The target is the crossover junction endodeoxyribonuclease RuvC from Chlorobium phaeovibrioides.

Target sequence: MVVLGIDPGSLATGYGVVSGDGRESFRALSCGLIRLHPRKSHAVRVGEIYRELSELIGELKPDRVAIETAFVGKNVQSALKLGQVRGAIMALSFNSGVPIFEYAPREVKSAVTGRGGAAKEQVAFMVASMLSLSSVPKPFDVTDALGVALCDLLRCGGGQKERQTDMKGSGGGLCGWGDFVRASPDRVL

Starting binder sequence: GRDEKFEKFIENLEFKLKEIEKLSSLMSEEEKKHIKIGRDLLYESIKDFEKIAEKTGDYSFEAFLSANPTYAFAANYIRRIYLELLEKKKKQ

A model of the two together, with the target as the first chain:
């Protein structure tokens, strides 16, 4: 299963494409930052996000899109601009035939670190560890995007486009790592 | 209290962390930060689990892993760093 995770922003949008088989192996297929020039109009920036993500979807053919729910800040204009970016991503997902799923920030943190109140550094550490990366990607926008993709893989898609009522596996938790550690705790440490 | 497997897990974790500390001169500042984050997450997860186990009466290692299996990934990272440092020491 391949998931495109997105951390939307009006000046910088993080993305991460993760593959996993629902067991113990996760791989980053691609990740990065869509940097948007501040002198360009907002409409142009939204269009560029749409275009670059459309290219990623065409290349990597994700089965799912995962996006973090919007945090409502104090600045109404910033919230509106972010909403337009998110709306473009939703339209892109629909146009591409790829279902989109939303996760609250605390859901992402809980899925990745076990703690809904985890710090950004803790999320970034777990993302790098779960993907077996040689270094922690920067900036946090990238690890946040990878984190929401991992959250979707671990939750088996608690998306909002359609109610997903499929039974979660009750016997295994997240993957074969749990089984492996239970069987051979010495080999983990 | 904790079962035998859980105590063994803790013993092995503490052993590897102690050995990593001895080899800290072979580590980058980034690696030192990551080990601290991973250690803190694991100890906090054990503490959180024991609060739950106080209510459920189940302190087994199996219950610990089922509560949040993502801690296995942090433990594996610590193990990988430990093995890498042993290899660096051998090449000195």
């Amino acid at each position: 299963m391949v998931v495109l995770g997105i951390d939307p922003g009006s000046l910088a949008t993080g993305y991460g494409v993760v593959s996993g088989d629902g067991r113990e192996s996760f791989r980053a297929l691609s990740c990065g930052l869509i940097r948007l020039h501040p002198r360009k109009s907002h409409a142009v920036r939204v269009g560029e996000i749409y275009r670059e993500l459309s290219e990623l979807i065409g290349e990597l053919k994700p089965d799912r899109v995962a996006i973090e729910t919007a945090f409502v800040g104090k600045n109404v204009q910033s919230a509106l601009k972010l909403g337009q970016v998110r709306g473009a991503i939703m339209a892109l997902s629909f146009n591409s035939g790829v279902p989109i799923f939303e996760y609250a920030p605390r859901e992402v943190k809980s899925a990745v670190t076990g703690r809904g109140g985890a710090a950004k550094e803790q999320v970034a550490f777990m993302v790098a560890s779960m993907l077996s990366l040689s270094s922690v990607p920067k900036p946090f926008d990238v690890t946040d995007a990878l984190g929401v993709a991992l959250c979707d893989l671990l939750r088996c898609g608690g998306g909002q486009k359609e109610r997903q009522t499929d039974m979660k596996g009750s016997g295994g938790g997240l993957c074969g790592w749990g089984d492996f550690v239970r069987a051979s705790p010495d080999r983990v440490l | 209290g904790r079962d035998e497997k859980f105590e063994k897990f803790i013993e092995n974790l503490e052993f590897k962390l102690k050995e990593i500390e001895k080899l800290s001169s072979l580590m980058s500042e980034e690696e030192k930060k990551h080990i601290k984050i991973g250690r803190d997450l694991l100890y906090e997860s054990i503490k959180d689990f024991e609060k739950i186990a106080e209510k459920t009466g189940d302190y087994s290692f199996e219950a610990f892993l089922s509560a949040n299996p993502t801690y296995a990934f942090a433990a594996n990272y610590i193990r990988r760093i430990y093995l890498e440092l042993l290899e660096k020491k051998k090449k000195q």

All structures and outcomes here are computed predictions, untested by experiment.

## Round 1

N68D alters a binder loop, while N76M and R80H alter helix 4. The starting design has no reliable pose, so the old contacts are unknown. What this variant does to predicted binding is reduce it. It cannot be placed reliably either, leaving the decline unexplained.

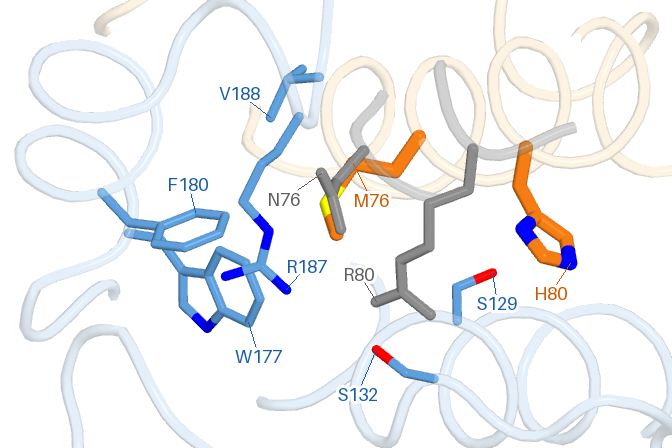
N76M and R80H (old side chains gray, new orange) with target Ser129, Ser132, Trp177, Phe180, Arg187 and Val188 (blue). These views use one predicted model apiece and draw its polar contacts as dashes; the text follows the consensus of the predictions, so the two can differ.

## Round 2

The starting design remains the parent sequence, meaning the best so far. L13F (helix 1) and F61W (helix 3) enlarge residues whose contacts are unknown. From what the model says, the pair likely enhances binding, and both carry forward. A pose emerges: Phe13 meets target Leu189, while Trp61 rests against target Val181, Arg182 and Pro185, hydrogen-bonding to the backbone there. Added aromatic surface may help, though neither swap is isolated.

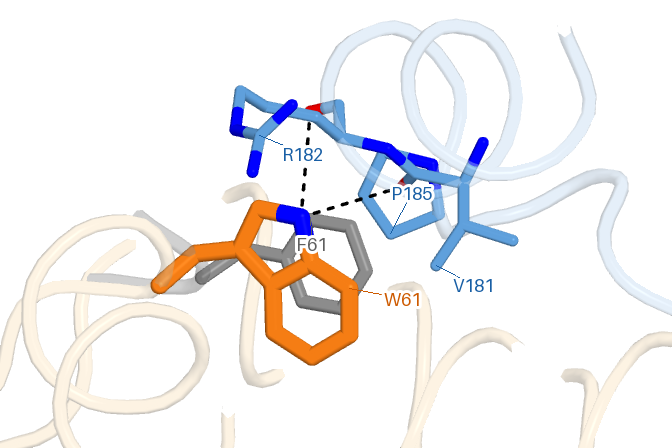
F61W with target Val181, Arg182 and Pro185.

## Round 3

F9L removes a helix 1 ring touching target Pro185 and Val188; L65M replaces a helix 3 leucine against target Val181 and Arg182. The predicted effect on binding, judged against the parent sequence, is a large reduction, and neither is kept. The pose becomes uncertain, perhaps because this patch depends on side-chain shape as well as hydrophobicity.

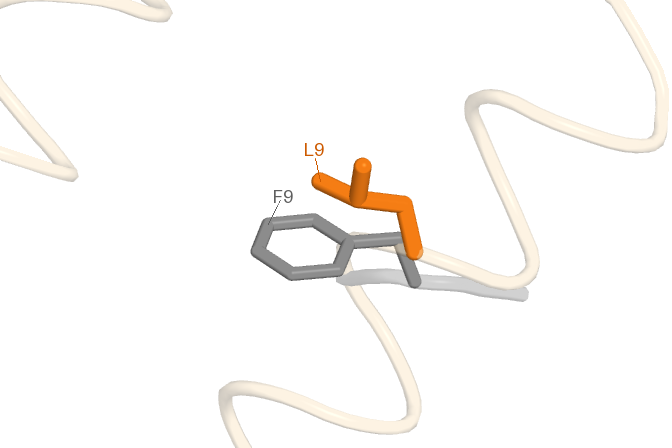
F9L, with the old binder overlaid on the new pose and no target residue near enough to draw.

## Round 4

F13I and K16M replace helix 1 residues touching target Leu189, and Y77M replaces a helix 4 tyrosine against target Phe125 and Ser129. Under these swaps, predicted affinity goes down, so the parent sequence stands. No dependable pose remains. Losing two aromatic rings is a plausible cause.

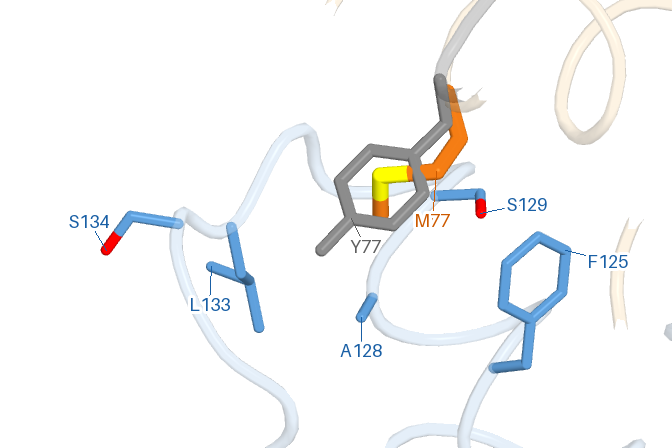
Y77M with target Phe125, Ala128, Ser129 and Leu133.

## Round 5

S45D changes a helix 2 serine grazing target Thr113 and Arg115; W61Y replaces the tryptophan on target Val181, Arg182 and Pro185. Compared with the parent sequence, this binder shows a loss of predicted affinity and is set aside. Asp45 still only grazes its neighbors, and Tyr61 finds no lasting partner. The pose shifts, taking binder Phe9 off target Pro185 and pairing binder Glu30 with target Lys138. The new contacts may not repay those lost.

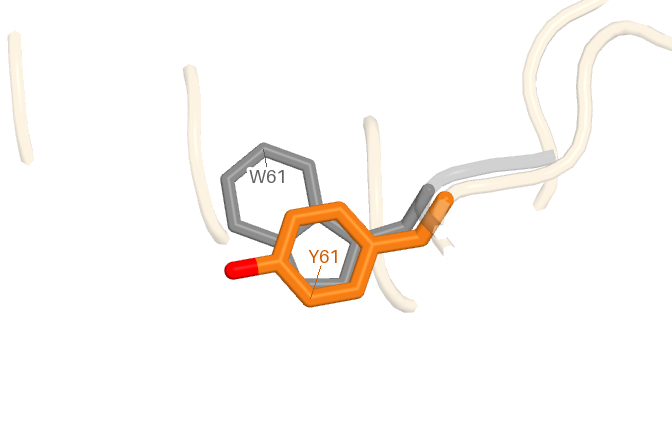
W61Y, overlaid on the new pose, with no target residue near enough to draw.

## Round 6

In helix 4, F73L replaces a ring touching target Glu24, Phe26, Ser129, Met130 and Leu174, while N76D puts a charge beside target Trp177. The binding prediction is much weakened relative to the parent sequence, which stays. The binder has no trustworthy placement. Leucine may underfill the site, or aspartate may be costly to bury.

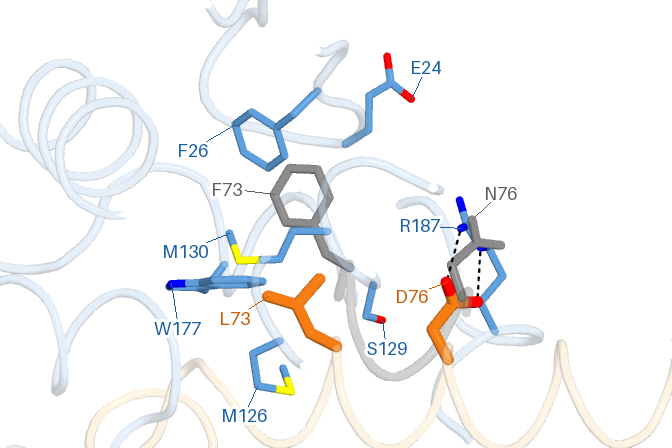
F73L and N76D with target Glu24, Phe26, Ser129, Met130 and Trp177.

## Round 7

H34L changes a helix 2 histidine against target Phe125 and Val136; W61F restores phenylalanine beside target Val181, Arg182 and Pro185. What the pair does to modelled binding is reduce it, and both are dropped. The pose is again uncertain. Phenylalanine cannot donate tryptophan's hydrogen bond, but H34L may also contribute.

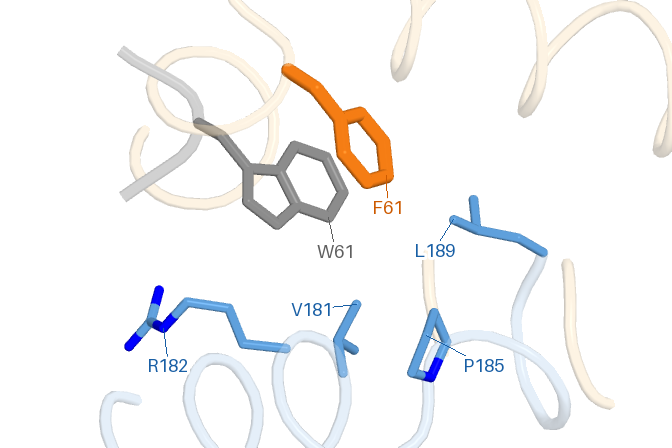
W61F with target Val181, Arg182, Pro185 and Leu189.

## Round 8

I37V trims a helix 2 residue touching target Glu121, Gln122 and Phe125, while W61Y again replaces the tryptophan on target Val181, Arg182 and Pro185. According to the model, this likely enhances binding greatly, and the variant becomes the parent sequence.

Val37 keeps target Glu121 and Gln122, Tyr61 has no stable contact, and binder Phe9 leaves target Pro185 and Val188. Binder Glu30 gains a salt bridge to target Lys138, binder Tyr71 a hydrogen bond to the target Thr113 backbone, and binder Tyr77 contact with target Ala128. Helices 2 and 4 appear to seat better. Since round 5 shares W61Y, the difference could reflect valine helping here, aspartate hurting there, or both.

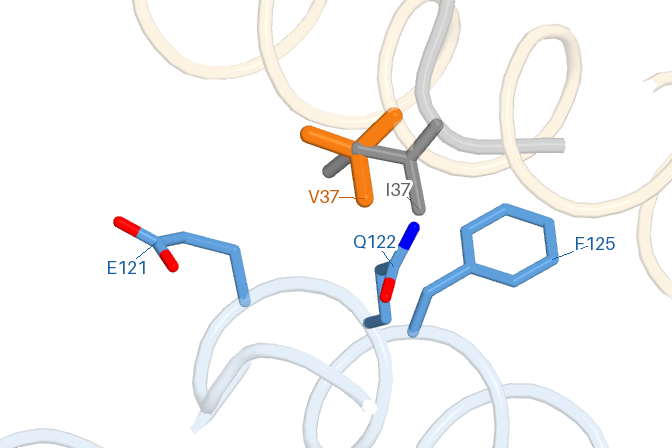
I37V with target Glu121, Gln122 and Phe125.

## Round 9

E30W replaces the helix 2 partner of target Lys138. L41T shortens a leucine amid target Thr113, Arg115, Gln122 and Met126, and R80Q replaces an arginine hydrogen-bonded to the target backbone at Ser132 and Leu133. The computed effect on binding is a large reduction, so none carries forward. Trp30 and Gln80 merely brush the target, and Thr41 retains only target Gln122, adding a hydrogen bond. Lost charge pairing and hydrophobic burial could both matter.

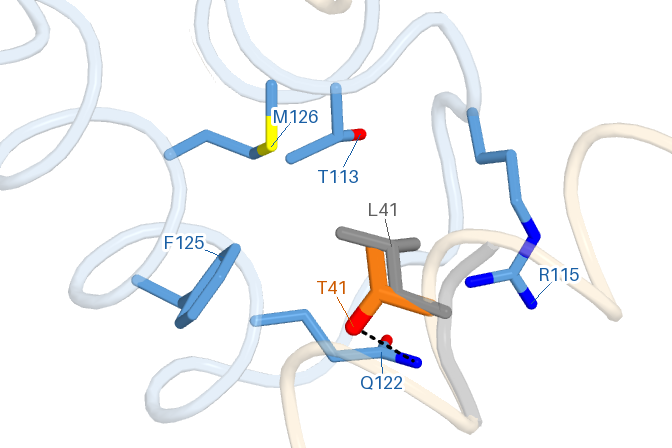
L41T with target Thr113, Arg115, Gln122 and Met126.

## Round 10

Along helix 2, H34L alters the contact with target Phe125 and Val136, V37T that with target Glu121 and Gln122, and S45N a faint one with target Thr113 and Arg115. Under these swaps, expected affinity holds about steady, and the parent sequence stays. Leu34 keeps target Val136, and Thr37 meets target Gln122 and Phe125. Asn45 hydrogen-bonds to the target Thr113 backbone as binder Tyr71 lets go, so gains and losses may cancel.

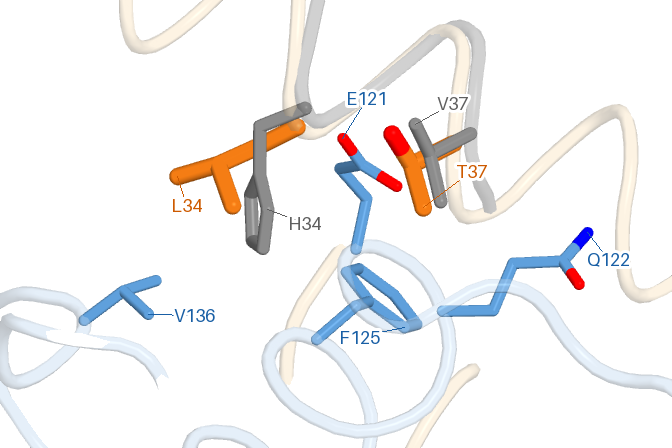
V37T and H34L, overlaid on the new pose, with target Glu121, Gln122, Phe125 and Val136.

## Round 11

G38V adds a side chain where helix 2 skims target Phe125; R80T replaces the arginine bonded to target Ser132 and Leu133. Compared with the parent sequence, this binder shows a large loss of predicted affinity and is discarded. Its pose is unresolved. Valine may crowd the close approach that glycine permits, though its effect is not isolated.

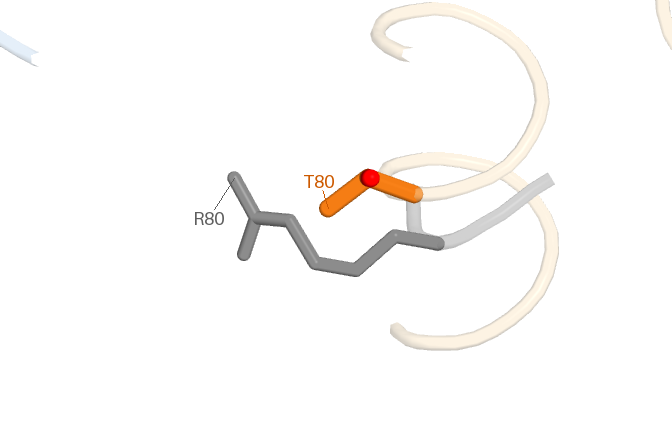
R80T, overlaid on the new pose, with no target residue near enough to draw.

## Round 12

E30Y replaces the partner of target Lys138, H34V the histidine on target Phe125 and Val136, and A74L a helix 4 alanine against target Met126. The call on predicted binding is much weakened, leaving the parent sequence unchanged. Tyr30 makes only glancing contacts, Val34 keeps target Phe125, and Leu74 touches target Phe125 and Met126. The salt bridge and nearby hydrogen bonds disappear; the missing charge or leucine's bulk may be responsible.

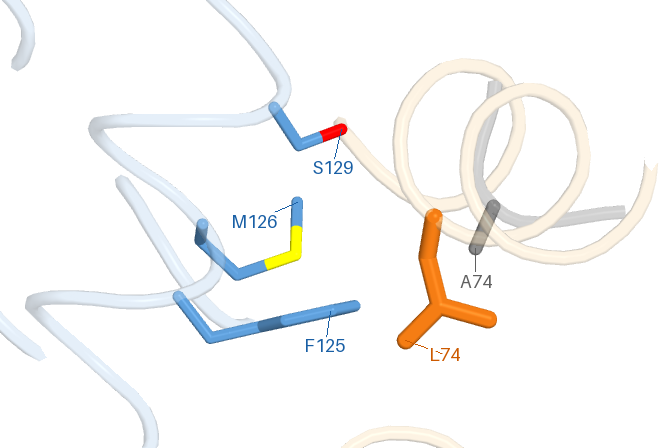
A74L, overlaid on the new pose, with target Phe125, Met126 and Ser129.

## Round 13

K16Y changes a helix 1 lysine now lacking a regular target partner, and S45N lengthens the serine grazing target Thr113 and Arg115. What this variant does to predicted binding is improve it slightly, and both swaps are kept. Tyr16 also lacks a regular partner. Asn45 hydrogen-bonds to the target Thr113 backbone, this time with binder Tyr71 keeping its bond, which may explain the small gain.

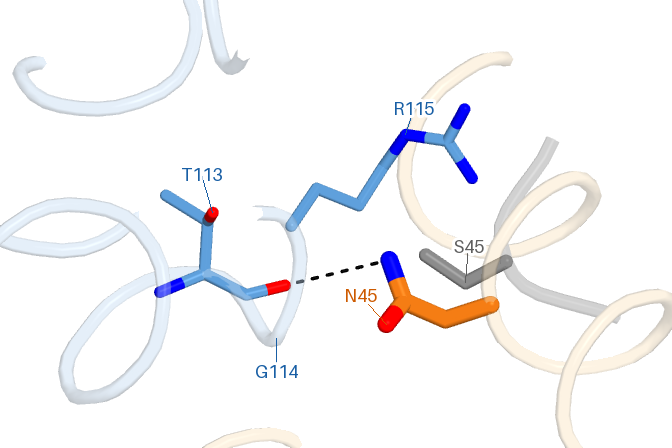
S45N with target Thr113, Gly114 and Arg115.

## Round 14

E44N neutralizes a helix 2 glutamate salt-bridged to target Arg115; F73V replaces the ring against target Glu24, Phe26, Ser129 and Met130. From what the model says, the pair likely diminishes binding sharply, and it is dropped. Asn44 scarcely reaches target Arg115. The binder moves, and Val73 finds target Trp177 and Phe180 in place of the Glu24 and Phe26 strand. Losing either the charge pair or the ring could unseat it.

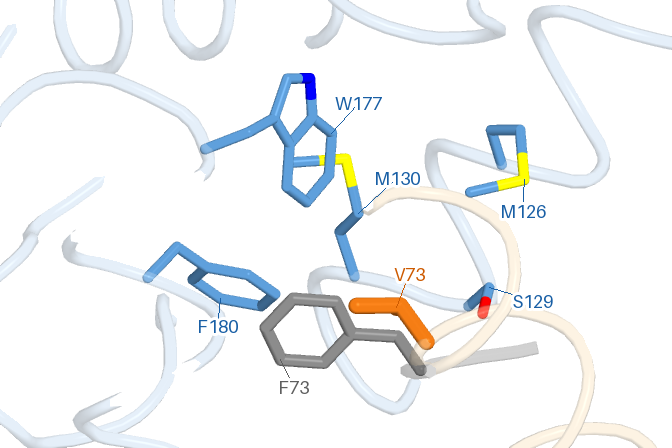
F73V, overlaid on the new pose, with target Met126, Ser129, Met130, Trp177 and Phe180.

## Round 15

E30Q neutralizes the partner of target Lys138, H34L replaces the histidine on target Phe125 and Val136, and G38Y enlarges the glycine skimming that phenylalanine. The expected effect on binding is a large reduction, so the parent sequence stands. Gln30 loses the salt bridge, Leu34 keeps both neighbors, and Tyr38 lies against target Phe125. Binder Tyr71 leaves target Thr113, consistent with bulk at 38 disturbing the fit, though lost charge may matter too.

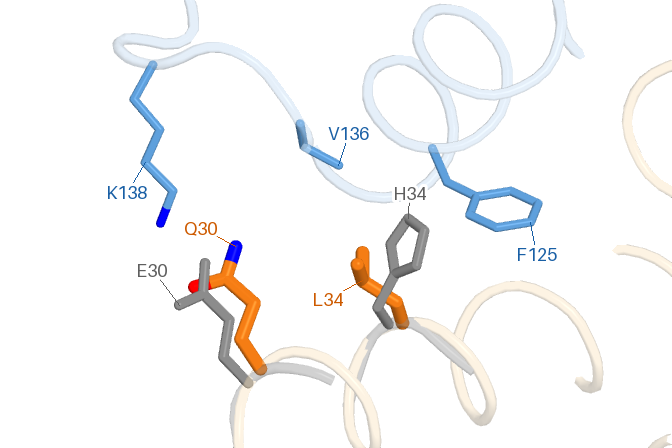
H34L and E30Q, overlaid on the new pose, with target Phe125, Val136 and Lys138.

## Round 16

V37Q puts a longer, polar residue where valine meets target Glu121 and Gln122; N68S shortens a loop residue brushing target Gly114. Under these swaps, modelled affinity goes down, and neither is retained. Gln37 keeps the same neighbors, while Ser68 has no persistent contact. Binder Thr70 and Tyr71 lose hydrogen bonds to the target backbone, suggesting that helix 4 sits less well.

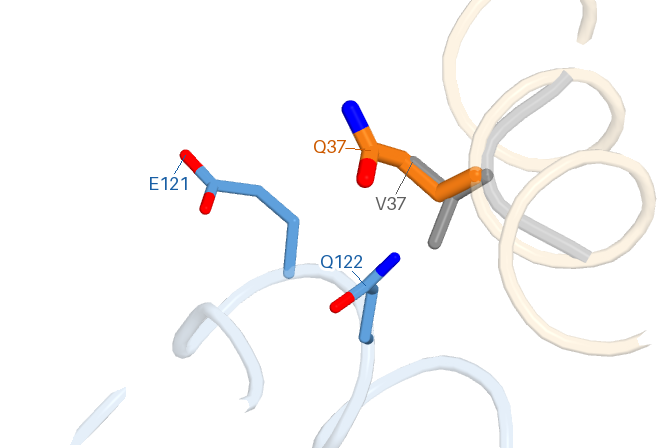
V37Q, overlaid on the new pose, with target Glu121 and Gln122.

## Round 17

H34N changes the histidine on target Phe125 and Val136, Y71M the helix 4 tyrosine on target Thr113 and Met126, and R80N the arginine bonded to target Ser132 and Leu133. Compared with the parent sequence, this binder shows a gain in predicted affinity, and all three are kept.

Asn34 retains target Phe125, Met71 retains target Met126, and Asn80 disengages. Binder Val37 now reaches target Phe125, and binder Tyr77 takes over hydrogen bonding to the target Leu133 backbone. Smaller side chains may let these neighbors settle, but no single swap can be credited.

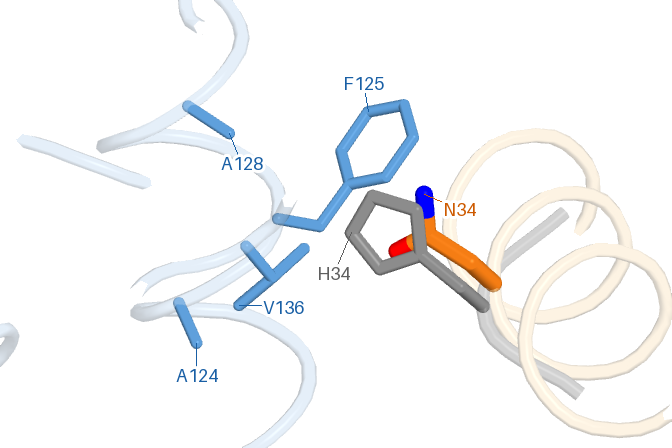
H34N with target Ala124, Phe125, Ala128 and Val136.

## What this target wants

The round 17 design is the best overall, with a confidently modelled interface and far better predicted binding than the start. It carries L13F, K16Y, H34N, I37V, S45N, F61Y, Y71M and R80N.

Final sequence: GRDEKFEKFIENFEFYLKEIEKLSSLMSEEEKKNIKVGRDLLYENIKDFEKIAEKTGDYSYEAFLSANPTMAFAANYIRNIYLELLEKKKKQ

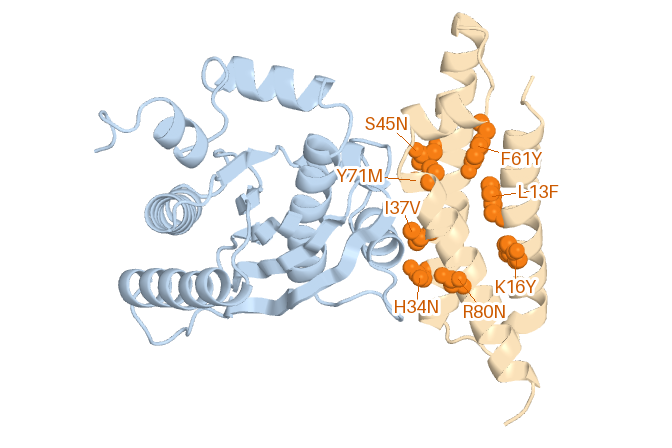
The final complex, target pale blue and binder pale orange, with side chains that differ from the start as orange spheres.

The predictions favor binder helices 2 and 4 covering the target helix around Gln122, Phe125 and Met126. On the binder, the center takes compact or aliphatic side chains: Asn34, Val37, Leu41, Met71 and Ala74. Aromatics flank it, with binder Phe73 reaching target Phe26 and binder Tyr77 lying against target Phe125, Ala128 and Ser129.

At the rim, the favored design pairs binder Glu30 with target Lys138, and binder Glu44 and Asp48 with target Arg115. Binder Asn45, Thr70 and Tyr77 hydrogen-bond to the target backbone at Thr113, Val112 and Leu133, respectively. Binder positions 48 and 70 are never varied, so their roles rest on structure alone.

The predictions argue against adding bulk at binder positions 38 or 74, removing the acids at 30 or 44, shortening Leu41, or giving up the rings at 73 or 77. Because every round combines swaps, each of these preferences remains an inference.